The target was a dinitrogenase iron-molybdenum cofactor biosynthesis protein from Desulfurobacteriaceae, possibly a single domain of it: MKVAVPILDTEVQGKKLVNAHFGKSNYFAIVDIATEKLEVVKNPGLHLERGRGMLIADMFSEKNVKAVLVKEMGPGSFDKIRNILGIKVYLIPPQVKFLDDAIKKFKKGELEELLEPNEDRH

The starting design was a 64-residue minibinder: VSEQLKQFVRDNMRSDPEFARKFRVVAKRKLGAMTVSSPEAREEAYYQIAAEHALEELEKANAQ

Computed backbone of the complex, before any changes:
Amino acid sequence: MKVAVPILDTEVQGKKLVNAHFGKSNYFAIVDIATEKLEVVKNPGLHLERGRGMLIADMFSEKNVKAVLVKEMGPGSFDKIRNILGIKVYLIPPQVKFLDDAIKKFKKGELEELLEPNEDRH
Amino acid sequence: VSEQLKQFVRDNMRSDPEFARKFRVVAKRKLGAMTVSSPEAREEAYYQIAAEHALEELEKANAQ
């Protein structure tokens, strides 16, 4: 099972940080939960002012992503990812800063599923 | 101070009340002890203090 998480360009002590912003994130980490192998993918929608969610969702589908972990997701992206493609969206708590910790919580079933968008225009 | 680190601070000031509370204490003390010559100098000092605080908190969290 593969999980996608928006990540910052910046690392701390060699560790990747969760990006609070989904649609504008420069990169996504795609993590295979069984093997813990990580792929870093450039956001395919960065050249667009609007409609990034469709390109991101298509890329996630092509890579067999089944879940996305986010701090927030706007209505356009949520519609494409959850409603159209059936990719589940989970919330990363505000205090969780590192990618590895978000993945650990997901593996333990500790993340709440996001059932509607939680970002207006951040 | 990098733009990614500035953005990290802005996001966590908004979304993480404990992060925000700790930073406000540190910033009040450090800015209050500084002599700044302009609004621009104060803004840069703010982000430098914020960046240092964020890195310290992240390093502590990673050491656990």

The site consisted mostly of target loops, spanning L8 to N26 and P94 to F98, with helical D101 and K104 alongside. It mixed hydrophobic side chains (L8, V12, L17, F98) with polar and charged ones (D9, H21, K97), and the binder faced it mainly with helices 1 and 3. All structures and outcomes here were computed, and none came from a binding experiment. Replacements always refer to the binder, and each variant was made from the best design so far, called the template.

## Variant 1: F8Y, D11N, D16Q

In helix 1, F8 lay against target L8 and K97, and D11 touched target A20 and hydrogen-bonded to H21. Loop residue D16 met target P94 and formed a salt bridge with K97. The variant ranked far worse and could not be placed reliably. Neutralizing two acids may have weakened the polar contacts, but the new hydroxyl at position 8 was also a suspect.

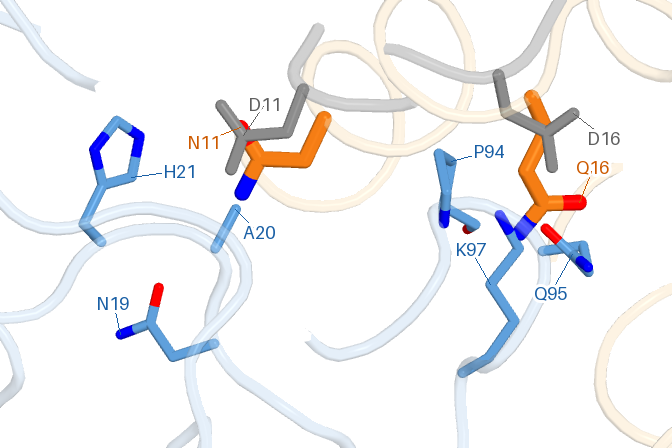
D16Q and D11N laid onto the template's pose, with old side chains gray, new ones orange and target residues, including H21 and K97, blue. In every panel, a dashed line is a polar contact in that particular model; a bond that most other predictions lack is treated as absent in the text.

## Variant 2: Q4E, L58S, E59K

Q4 in helix 1 hydrogen-bonded to the backbone of target D9. In helix 3, L58 contacted target V12, L17, K97 and F98, and E59 touched target Q13. The calculation strongly favored this variant, which became the template.

The pose shifted. E4 added hydrogen bonds to target N26 and the T10 backbone, despite the like charge of D9 nearby. S58 touched target F98 and hydrogen-bonded to D101, while K59 had no steady partner. Binder F8 now reached target L17, and binder F19 reached target K97, though the salt bridge from R14 to target E72 disappeared. A smaller residue at 58 may have let the helices settle differently, but no replacement was tested alone.

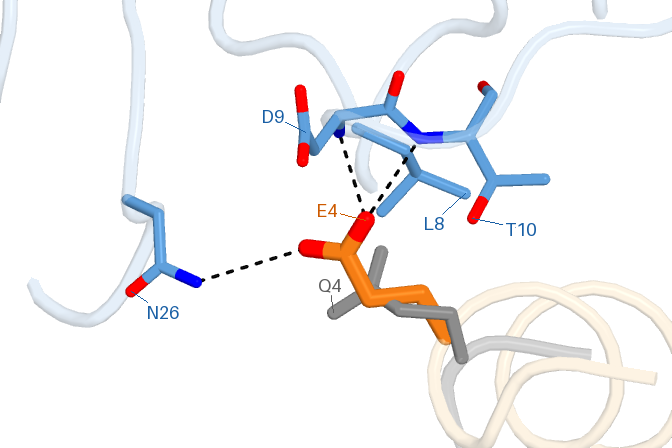
Q4E with target L8, D9, T10 and N26.

## Variant 3: F8D, D16G, L55G

F8 sat among target L8, L17 and K97, D16 paired with target K97, and L55 in helix 3 covered target V12, Q13, K15 and F98. The combination was computed to be highly unfavorable, and no dependable pose emerged. It probably stripped away too much, removing two hydrophobic side chains and a salt bridge while putting a charge beside leucines.

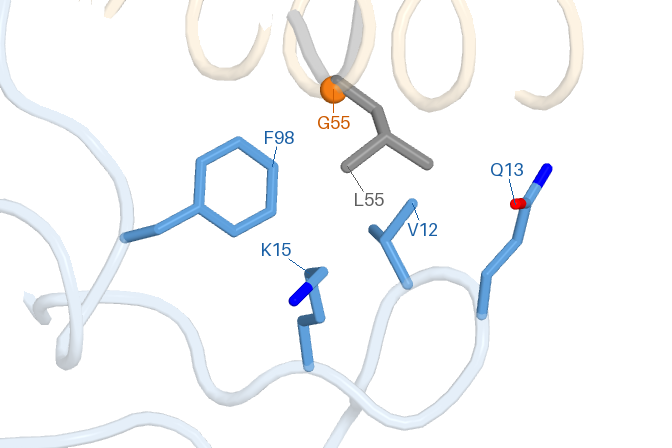
L55G laid onto the template's pose, beside target V12, Q13, K15 and F98.

## Variant 4: N12E, N62W

N12 in helix 1 hydrogen-bonded to target K97, and N62 in helix 3 to target D101 and K104. This variant ranked worse. E12 formed salt bridges with target K71 and K97, and W62 kept a bond to target D101, but E4 lost target N26. Exposed salt bridges often barely repay the cost of shedding water, which may have applied here.

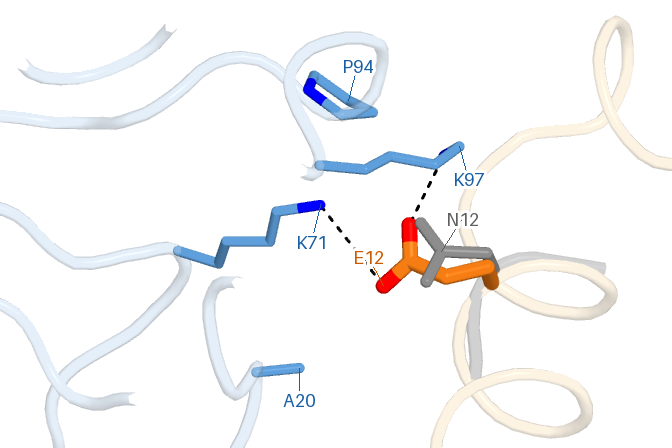
N12E with target A20, K71, P94 and K97.

## Variant 5: E4Q, N12V, R29E

E4 bonded to target N26 and the backbone of D9 and T10, and N12 to target K97. R29 in helix 2 had no steady target contact. The calculation disfavored the set. Of those hydrogen bonds, only the one from Q4 to target D9 remained, although V12 still touched target K97. The lost bonds offered a plausible explanation.

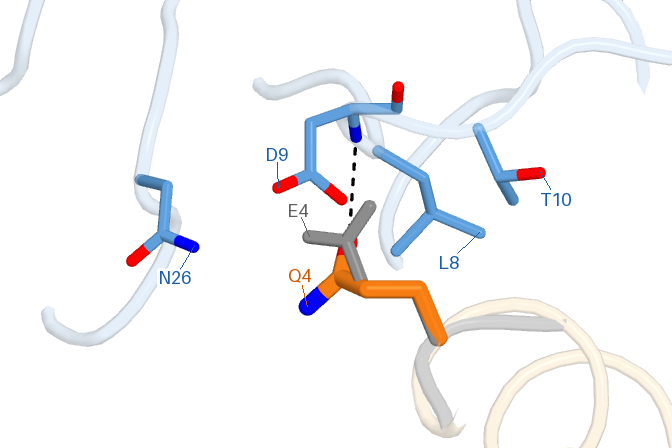
E4Q with target L8, D9, T10 and N26.

## Variant 6: F8W, F19W, N62Y

F8 contacted target L8, L17 and K97, F19 in helix 2 leaned on that lysine, and N62 bonded to target D101 and K104. The ranking was essentially unchanged, so the template stayed. Both tryptophans preserved the packing, W8 added a hydrogen bond to the target V18 backbone, and Y62 rested on target D101 and K105. These gains may have offset lost hydrogen bonds at binder positions 4, 12 and 62.

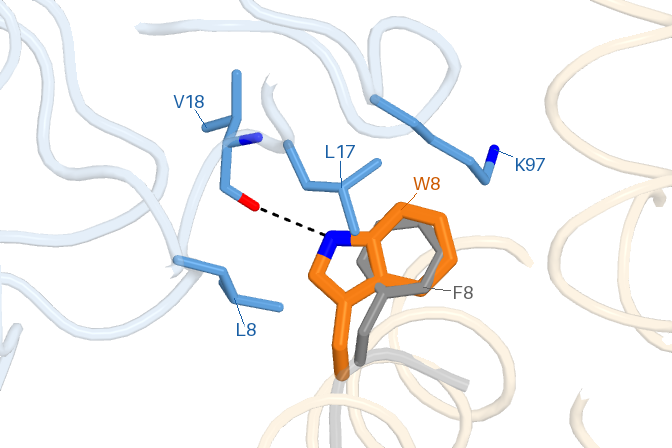
F8W with target L8, L17, V18 and K97.

## Variant 7: F8Y, A51L

F8 lay against target L8, L17 and K97, while A51 in helix 3 touched target V12. The pair was strongly disfavored by the calculation. Y8 kept both leucine contacts and bonded to the target K97 backbone, and L51 stayed on target V12. Binder S2, E4 and D11 lost contacts with target T10, N26 and A20, respectively. Accommodating the tyrosine hydroxyl may have been costly, although this variant could not separate the two replacements.

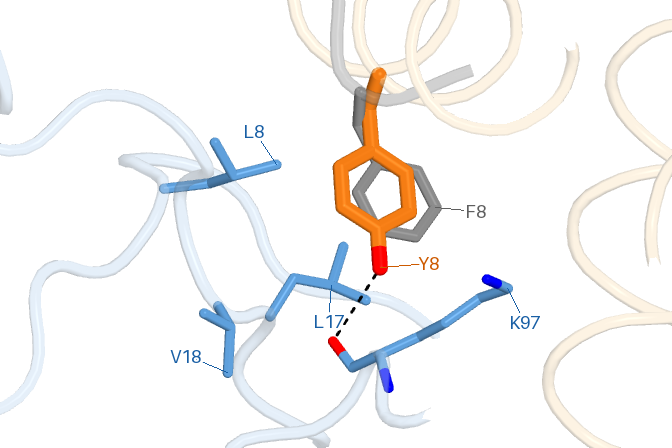
F8Y with target L8, L17, V18 and K97.

## Variant 8: F8Y, D11Y, F19V

F8 met the two target leucines, D11 engaged target A20 and H21, and F19 rested on target K97. The result ranked far worse, with no trustworthy placement. Beyond any cost of Y8, a bulky residue at 11 and a shorter one at 19 could have spoiled the neighboring fit.

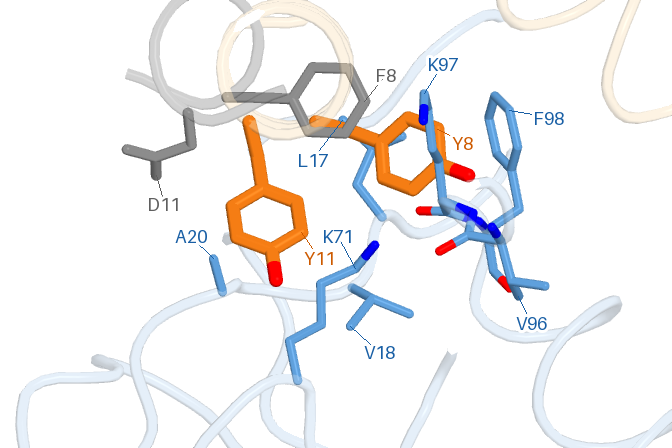
F8Y and D11Y laid onto the template's pose, near target L17, A20, K71 and K97.

## Variant 9: F8L, E52R, S58E

F8 packed against target L8, L17 and K97. In helix 3, E52 grazed target Q13, and S58 met target F98 and D101. These replacements were computed to be very unfavorable, and the pose was uncertain. Glutamate at 58 may have repelled target D101, and leucine may have been a poor substitute for the flat ring.

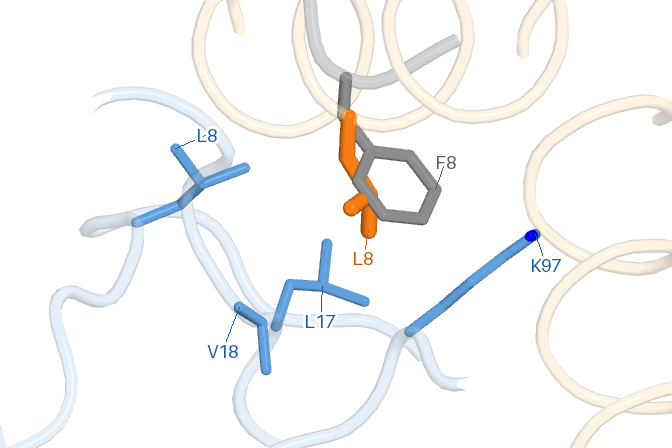
F8L laid onto the template's pose, beside target L8, L17, V18 and K97.

## Variant 10: F8Y, L55Y, S58F

F8 contacted the target leucines, L55 spanned target V12, Q13, K15 and F98, and S58 bonded to target D101. The variant ranked far worse. Y8 again bonded to the target K97 backbone, Y55 lost target K15, and F58 spread over target K15, F98, D100 and D101 without serine's hydrogen bond. A nonpolar ring beside two acids probably fitted poorly, though F8Y could also have accounted for the drop.

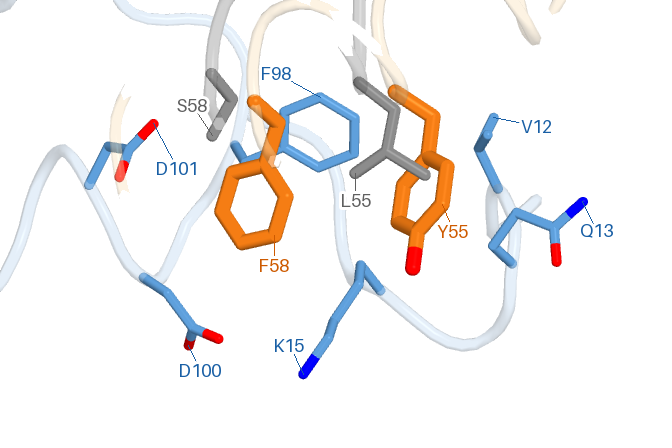
L55Y and S58F with target V12, Q13, K15, F98, D100 and D101.

## Variant 11: V36F, A51L

Loop residue V36 had no steady target contact, and A51 touched target V12. The calculation favored this pair, and it became the template. L51 remained on target V12, which binder L5 now also reached, while F36 found no partner. Leucine may have covered the valine more fully, but an indirect contribution from F36 remained possible.

Variant 7 had shared A51L and the same peripheral contact losses, so the comparison pointed to F8Y as its likely liability.

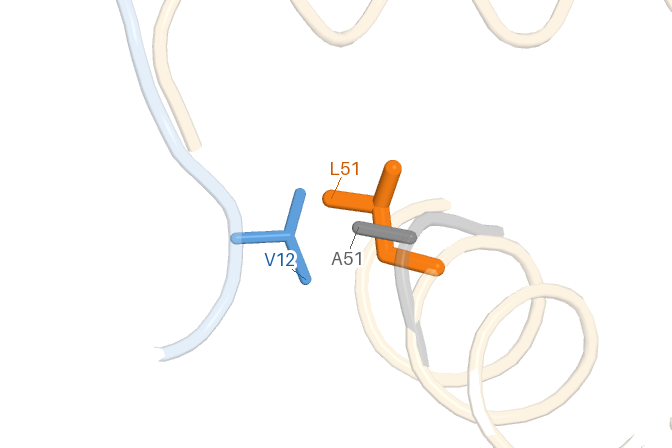
A51L with target V12.

## Variant 12: N12T, A50F, E52N

N12 hydrogen-bonded to target K97, whereas A50 and E52 in helix 3 made no lasting target contact. This variant ranked better and was carried forward as the template. T12 touched target K97 without the bond, N52 brushed target V12, and F50 had no steady partner. Binder D11 gained packing with target A20 and H21 and a bond to H21, while E4 lost its bonds to target T10. Helix 1 may have seated better, but no single replacement could be credited.

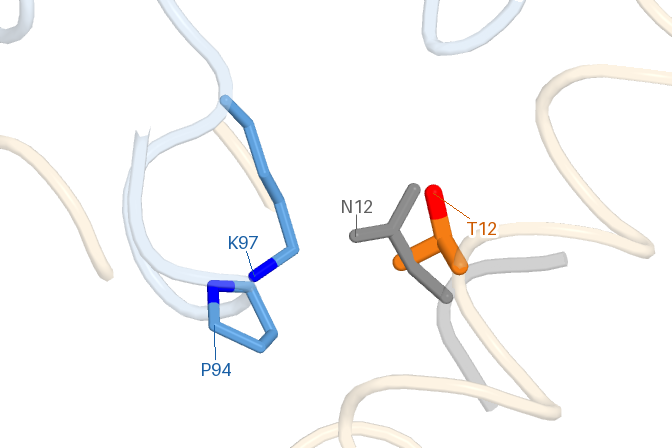
N12T with target P94 and K97.

## Variant 13: E4R, L5F

In helix 1, E4 contacted target L8 and bonded to the D9 backbone, and L5 touched target T10. The calculation strongly disfavored the pair. R4 moved to target N26 and the K24 backbone, forming no salt bridge with D9, while F5 stayed on target T10. Abandoning target L8 and D9 was a likely cost, perhaps compounded by the bulkier ring.

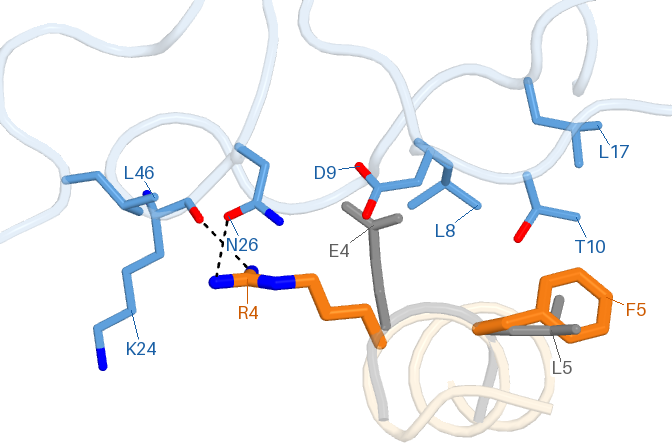
E4R and L5F with target L8, D9, T10, K24 and N26.

## Variant 14: L5Q, F8I

L5 rested on target T10, and F8 on target L8 and L17. The variant ranked far worse and gave no reliable pose. As in variant 9, an aliphatic residue may have failed to replace the ring, though a polar residue at 5 could also have hurt.

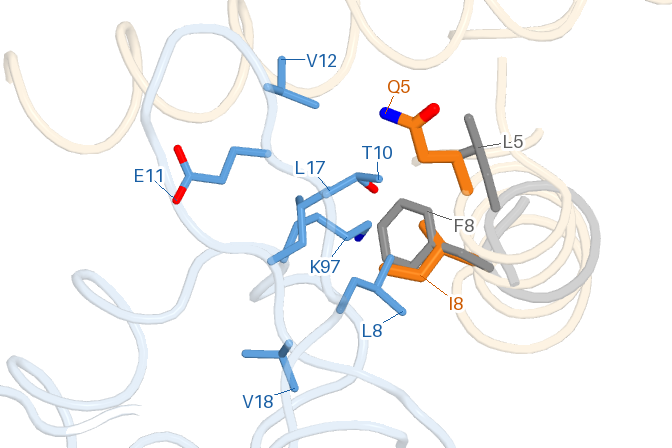
F8I and L5Q laid onto the template's pose, near target L8, T10 and L17.

## Variant 15: R14F, S58N

R14 in helix 1 had no steady target partner, and S58 touched target F98 and bonded to D101. The change was computed to be unfavorable. N58 kept both interactions and F14 made none, so the contacts did not explain the result.

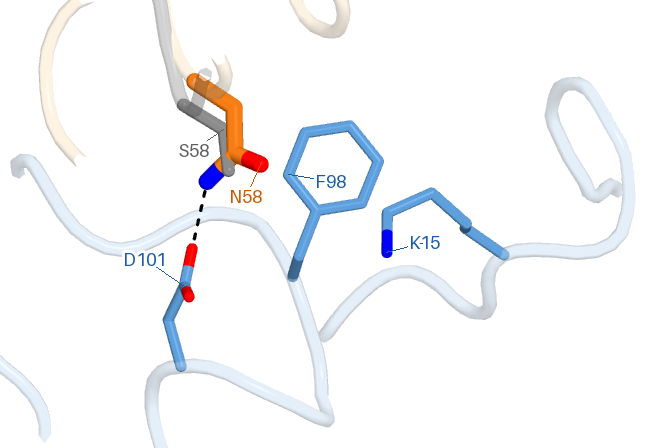
S58N with target K15, F98 and D101.

## Variant 16: Q7L, L51Y, A54I

Q7 in helix 1 skimmed target H21. In helix 3, L51 met target V12 and A54 met target F98. This set ranked far worse. L7 had no steady contact, Y51 stayed on target V12, and I54 touched target K97 as well as F98. The larger helix 3 side chains may have crowded the interface, although the contacts showed no clear cause.

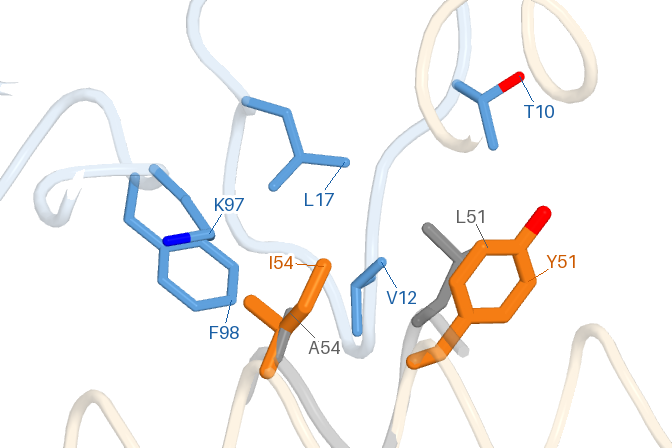
A54I and L51Y with target V12, L17, K97 and F98.

## What the predictions favored

Variant 12 was the best design and ranked far better than the start. It carried Q4E, N12T, V36F, A50F, A51L, E52N, L58S and E59K, and its interface was predicted with confidence.

Its sequence was: VSEELKQFVRDTMRSDPEFARKFRVVAKRKLGAMTFSSPEAREEAYYQIFLNHALEESKKANAQ

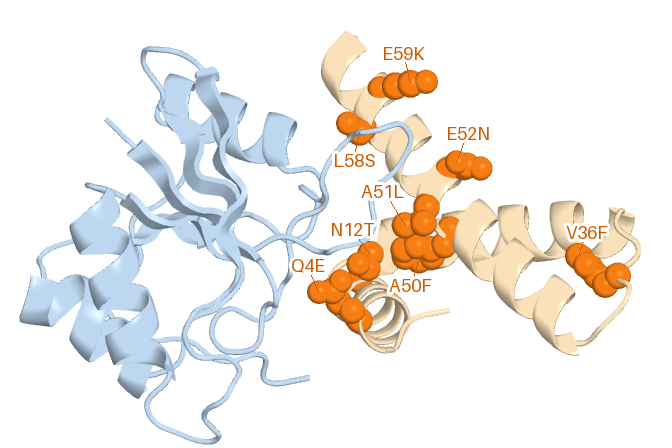
The final complex, with the target pale blue, the binder pale orange and side chains that differ from the start as orange spheres.

Because replacements always came in groups, the preferences at each position were inferences. On helix 1, the predictions favored phenylalanine at 8 against target L8 and L17, with tryptophan apparently tolerated. Around it they favored E4 at the target D9 backbone, L5 on target T10 and D11 at target H21. Binder T12, D16 and F19 surrounded target K97, combining packing with an opposite charge.

On helix 3, they favored leucines at 51 and 55 over target V12, small residues at 54 and 58 against target F98, and hydrogen bonds from S58 and N62 to target D101. They disfavored variants with tyrosine, aspartate, leucine or isoleucine at 8, arginine at 4, loss of the acids at 11 or 16, glycine at 55, or side chains larger than the final ones at 51, 54, 55 or 58.